Side-chain swaps in a nanobody against a bacterial methyltransferase

The target is a bacterial methylated-DNA--protein-cysteine methyltransferase: MSSIFQSIHKLVAKIPPGRVATYGQIAAMLGVPGGARTVGWAMHGLPEGSEVPWHRVVGAGGLVRLPEFEGKAVQVILLRQEDVEVDGRGRIDLERFQWTAE

The starting nanobody, numbered sequentially along its chain: QVQLVESGGGMVQPGGSLRLSCAASGFTFSSNLMHWVRRAPGKGPEWVSTISPTNSFSYYADSVKGRFTISRDNAKNTLYLQMNSLKPEDTALYYCAKYRSTTGLFTISHLYWGQGTQVTVSS

Every structure and outcome here is a computed prediction, untested by experiment.

1. In the binder's CDR3, Tyr99 hydrogen-bonds to the backbone of target Phe69 and rests against Val74. Would we regret swapping tyrosine 99 to leucine? Probably; predicted binding gets far worse, so we keep the parent, our best design so far. The mutant cannot be placed reliably on the target, perhaps because leucine has neither the hydroxyl nor the ring's reach.

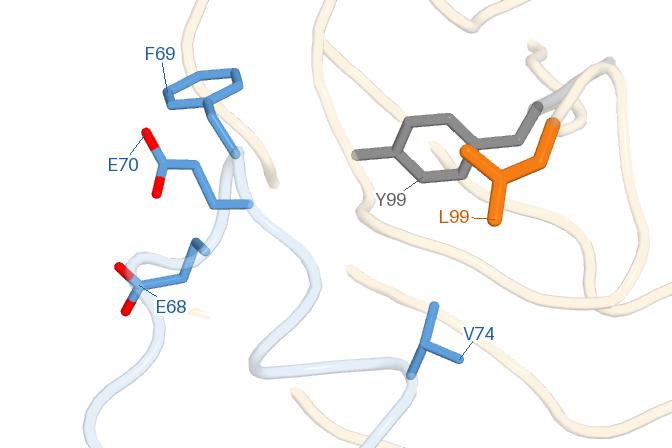
Tyrosine 99 to leucine near target Phe69 and Val74, with the old side chain gray, the new one orange and target residues blue. In every panel, a dashed line is a polar contact in that particular model; the text counts only contacts that most of the models share.

2. If that residue facing target Phe69 and Val74 were charged instead, tyrosine 99 to aspartate, would the swap be worth keeping? No, modelled binding declines. Asp99 finds no lasting partner, and binder Thr50 and Leu111 lose target Ala73 and Phe69 respectively. Polarity alone apparently cannot replace tyrosine.

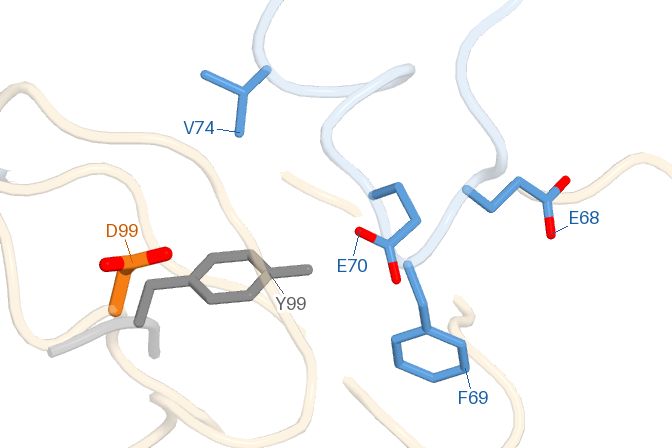
Tyrosine 99 to aspartate near target Phe69 and Val74.

3. In CDR2, Tyr59 lies against target Lys72, Ala73, Val76 and Gly88, hydrogen-bonding to the Gly88 backbone. Is tyrosine 59 to aspartate positive, negative or null for affinity? Strongly negative, by prediction. No dependable bound arrangement emerges, and a carboxylate probably suits this largely nonpolar patch poorly.

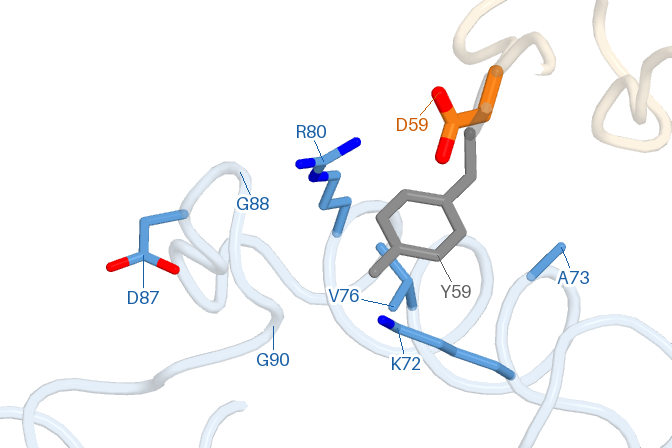
Tyrosine 59 to aspartate with target Lys72, Ala73, Val76 and Gly88.

4. Ser52, also in CDR2, only grazes target Ile77 and Gln81. Would we be sorry to order serine 52 to tyrosine? Probably; computed binding falls steeply. The mutant's position becomes uncertain, possibly because so large a ring crowds the target helix.

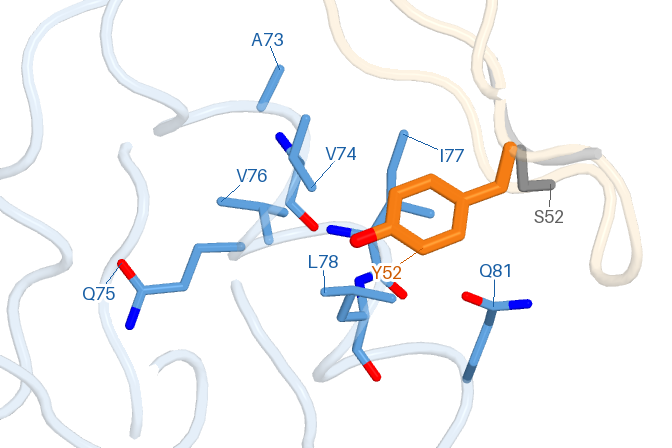
Serine 52 to tyrosine, laid onto the parent's pose, near target Ile77 and Gln81.

5. The binder's Thr50 sits against Ala73 and Ile77 on that helix. Would threonine 50 to glycine deserve a place? No, predicted binding drops sharply. No convincing complex forms in the model; removing the side chain may leave a hollow and loosen the backbone.

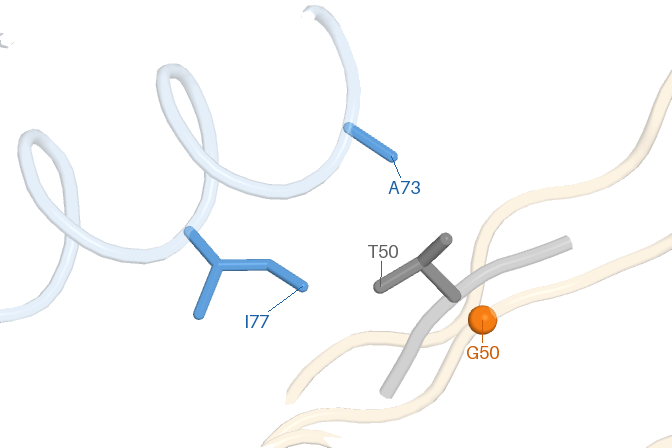
Threonine 50 to glycine opposite target Ala73 and Ile77.

6. Leu105 in CDR3 brushes target His44 and Glu48. How would you rate leucine 105 to arginine? Positive for predicted affinity, and this mutant becomes the parent. Arg105 lies against target Trp54 and Leu66, while the backbones of binder Thr103 and Gly104 gain hydrogen bonds to Gly49 and Trp54 respectively. The longer side chain seems to help seat the loop.

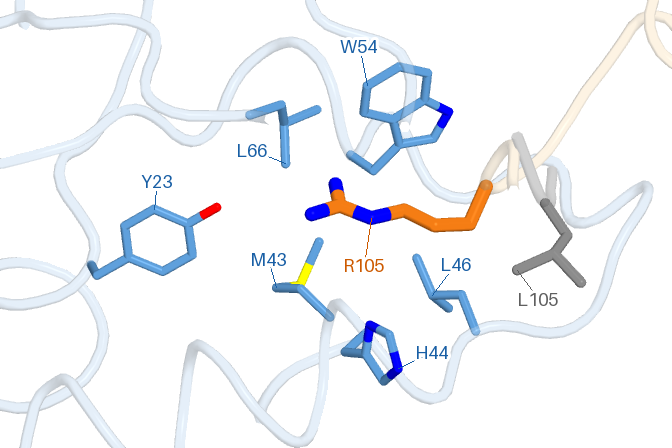
Leucine 105 to arginine among target His44, Trp54 and Leu66.

7. Return to binder Ser52, at the fringe of target Ile77 and Gln81. Would we regret serine 52 to histidine? Not really; expected binding is about the same, and the parent stays. His52 meets both residues and hydrogen-bonds to Gln81, but binder Phe57 loses target Ile77 and the binder's Ser58 backbone loses its bond to Arg80. Gains and losses may cancel.

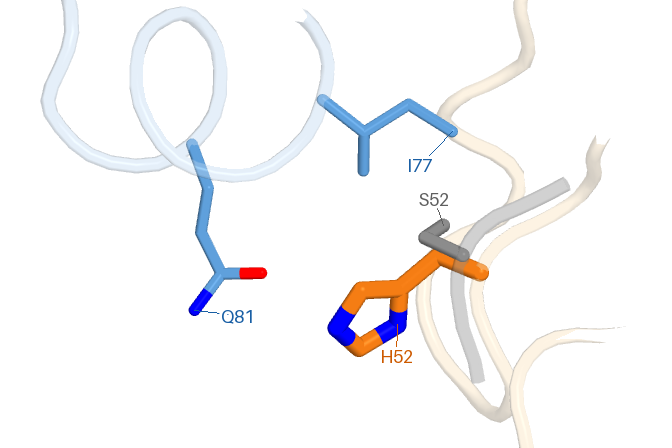
Serine 52 to histidine beside target Ile77 and Gln81.

8. Thr107 in CDR3 only skims target Phe69 and Glu70. Is threonine 107 to lysine worth adopting? Not especially; modelled binding barely changes, so threonine remains. Binder Tyr59 and Lys65 gain contacts with target Gly88, but Lys107 merely skirts His44, Phe69 and Glu70. A nearby opposite charge does not guarantee a salt bridge.

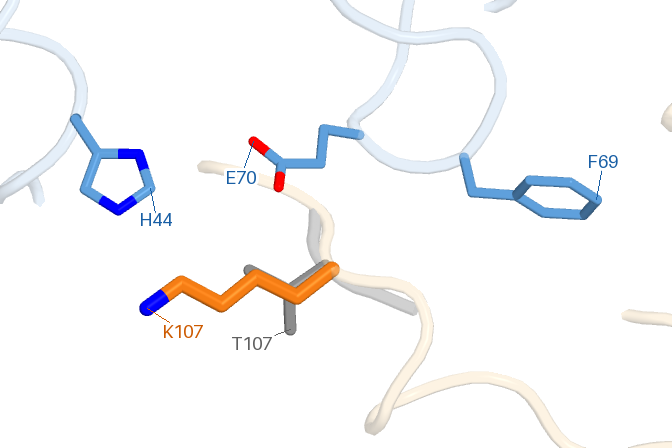
Threonine 107 to lysine near target His44, Phe69 and Glu70.

9. The backbone of Gly104 in CDR3 hydrogen-bonds to target Ser50 and Trp54. Is glycine 104 to serine a gain, a loss or neither? A loss in predicted affinity. Ser104 touches Trp54, but binder Thr103 lets go of target Gly49, and new contacts with Gly88 do not compensate. The loop probably needs glycine's small size or flexibility.

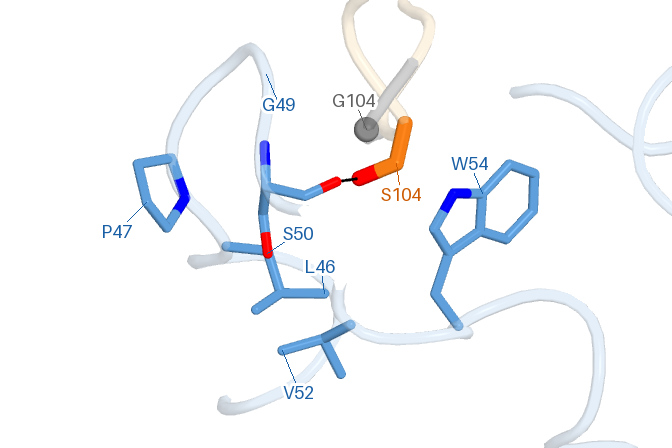
Glycine 104 to serine with target Gly49, Ser50 and Trp54.

10. Phe106 in the same loop leans on target Trp54 and Val74. Is phenylalanine 106 to proline an order we would regret? No, computed binding improves, and this mutant is the new parent. Pro106 keeps both contacts and adds Gly71. Binder Thr107 now hydrogen-bonds to target Glu70 and binder His110 meets Glu48, though Thr103 gives up its backbone-to-backbone bond with target Gly49. Proline may hold CDR3 in a shape that fits.

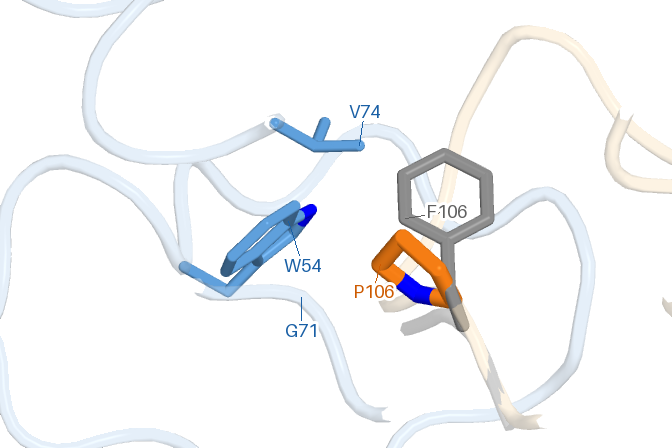
Phenylalanine 106 to proline against target Trp54, Gly71 and Val74.

11. With His110 in CDR3 now resting on target Glu48, would histidine 110 to asparagine be worth keeping? Not especially; predicted binding hardly moves, and the parent stands. Asn110 scarcely reaches Glu48, and binder Thr107 loses its bond to target Glu70, suggesting that neither contact matters much.

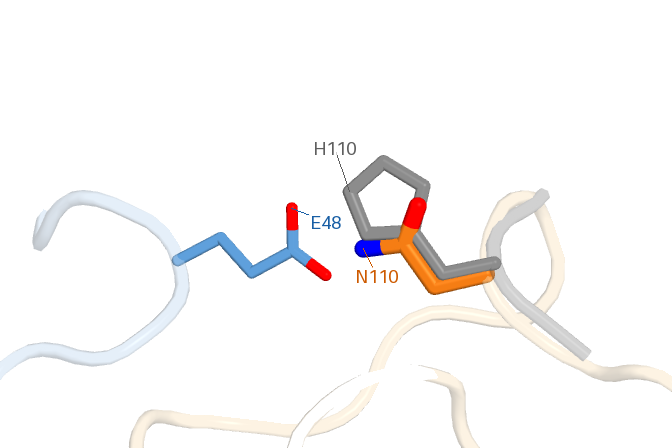
Histidine 110 to asparagine beside target Glu48.

12. Phe57 in CDR2 covers target Ile77, Arg80 and Gln81. How does phenylalanine 57 to tryptophan rate? Negative for modelled affinity. Trp57 touches the same residues, but the binder's Ser58 backbone loses its bond to Arg80. The larger ring may disturb the fit while reaching nothing new.

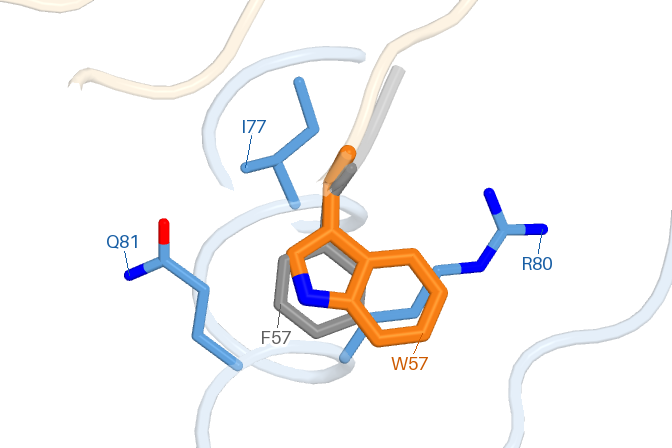
Phenylalanine 57 to tryptophan against target Ile77, Arg80 and Gln81.

13. Binder Arg105 now spans target His44, Trp54 and Leu66. Would we regret arginine 105 to asparagine? Probably; expected binding is far worse. Asn105 keeps only Trp54. Despite some new contacts elsewhere, binder Arg100 loses its salt bridge to target Glu48, and hydrogen bonds to Gly49 and Ser50 disappear. Arginine's reach appears to support the surrounding loop.

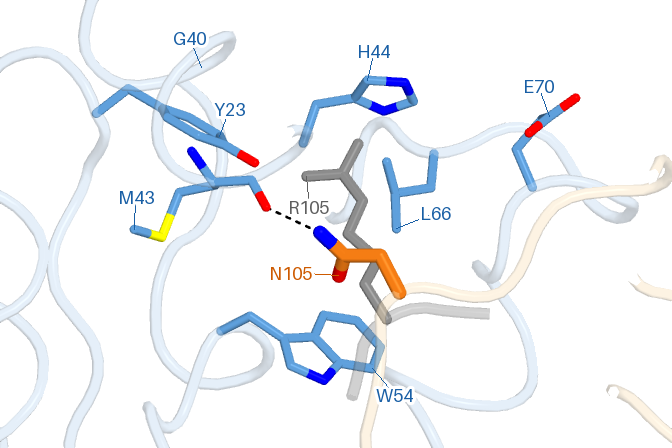
Arginine 105 to asparagine among target His44, Trp54 and Leu66.

14. Binder Tyr59 currently touches target Ala73, Val76 and Ile77 and bonds to the Gly88 backbone. Would tyrosine 59 to valine earn its place? Yes, predicted binding improves, and this mutant becomes the parent. Val59 keeps the nonpolar contacts, although the Gly88 bond goes, as does the bond from binder Ser58 to target Arg80. Set beside the aspartate mutant, this suggests that hydrophobic fit matters more here than hydrogen bonding.

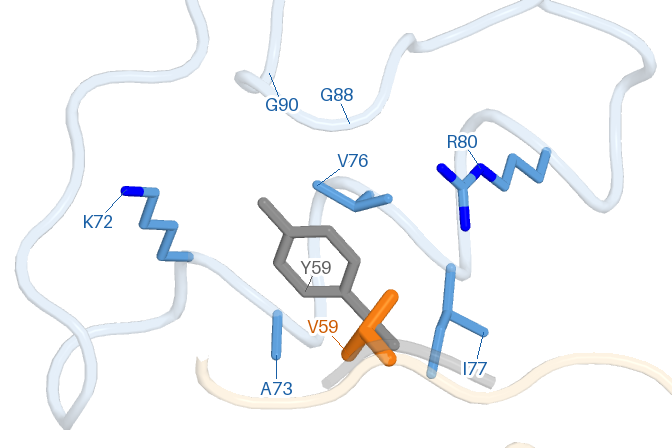
Tyrosine 59 to valine with target Ala73, Val76, Ile77 and Gly88.

15. Ile51 in CDR2 makes only glancing contact with target Ile77. Is isoleucine 51 to threonine positive, negative or null? Null for computed affinity, so isoleucine stays. Thr51 is just as marginal, and this side chain probably contributes little to the interface.

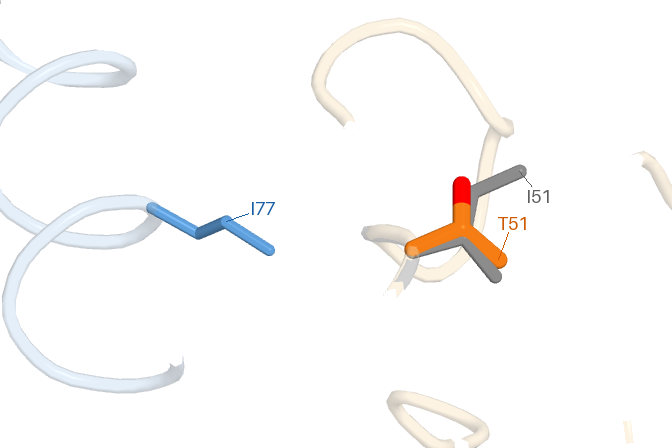
Isoleucine 51 to threonine near target Ile77.

16. Binder Ser52 still lightly touches target Ile77 and Gln81. Would we be sorry to order serine 52 to glutamine? Probably; modelled binding gets much worse. Gln52 hydrogen-bonds to Gln81, but binder Phe57 loses Ile77. Larger residues here may crowd Phe57, though the contacts do not explain why histidine is tolerated in an earlier parent.

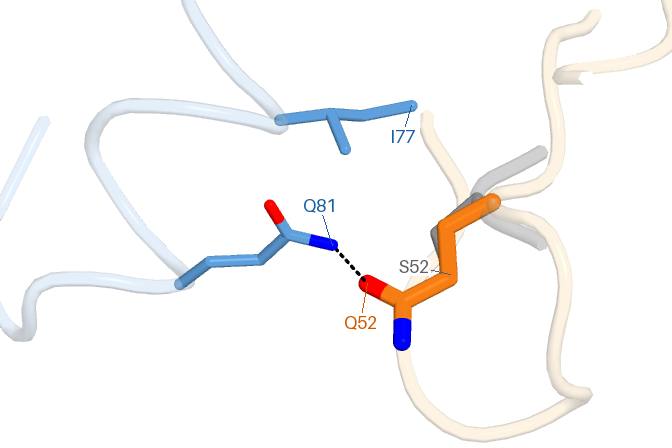
Serine 52 to glutamine beside target Ile77 and Gln81.

17. In this parent, Arg105 hydrogen-bonds to target His44 and lies along Trp54 and Leu66. Would arginine 105 to valine be worth keeping? No, predicted binding declines steeply. Val105 reaches only Trp54, and binder Thr107 loses its bond to target Glu70, though Thr103 regains a backbone bond to target Gly49. Like asparagine, valine seems too short.

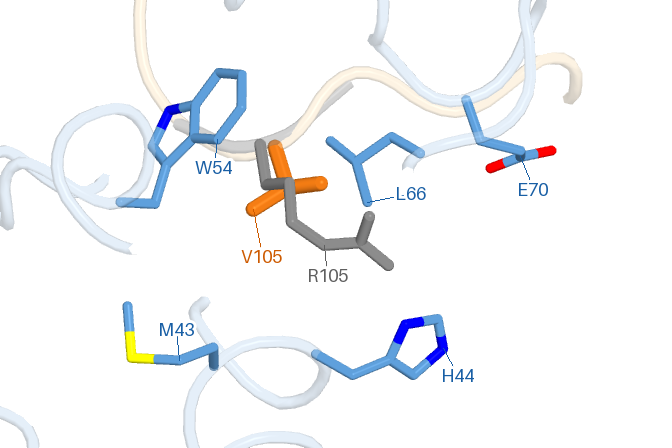
Arginine 105 to valine among target His44, Trp54 and Leu66.

The best design carries leucine 105 to arginine, phenylalanine 106 to proline and tyrosine 59 to valine. Its interface is modelled with confidence, and it is predicted to bind far better than the starting nanobody.

Its sequence: QVQLVESGGGMVQPGGSLRLSCAASGFTFSSNLMHWVRRAPGKGPEWVSTISPTNSFSVYADSVKGRFTISRDNAKNTLYLQMNSLKPEDTALYYCAKYRSTTGRPTISHLYWGQGTQVTVSS

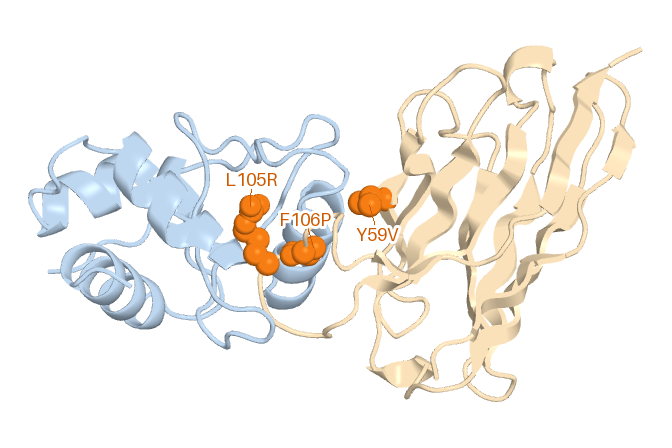
The final complex, with the target pale blue, the binder pale orange and the side chains that differ from the start as orange spheres.

So what does this target want? Along its helix from Ala73 to Gln81, the predictions favor a closely fitted, mostly nonpolar surface made of binder Leu33, Thr50, Phe57 and Val59. They argue against aspartate at 59, glycine at 50 and tryptophan at 57. Serine suffices at 52, where histidine is tolerated but tyrosine and glutamine are costly.

Around target Phe69, the models place binder Val37, Pro45, Trp47, Ile108 and Leu111, none of them varied here. They favor tyrosine at 99, which can hydrogen-bond to the Phe69 backbone, over leucine or aspartate.

Near target Trp54, the predictions favor a CDR3 with glycine at 104, a long arginine at 105 and a rigid proline at 106. They discourage adding a side chain at 104 or shortening the one at 105, while the swaps tried at binder positions 51, 107 and 110 make little predicted difference.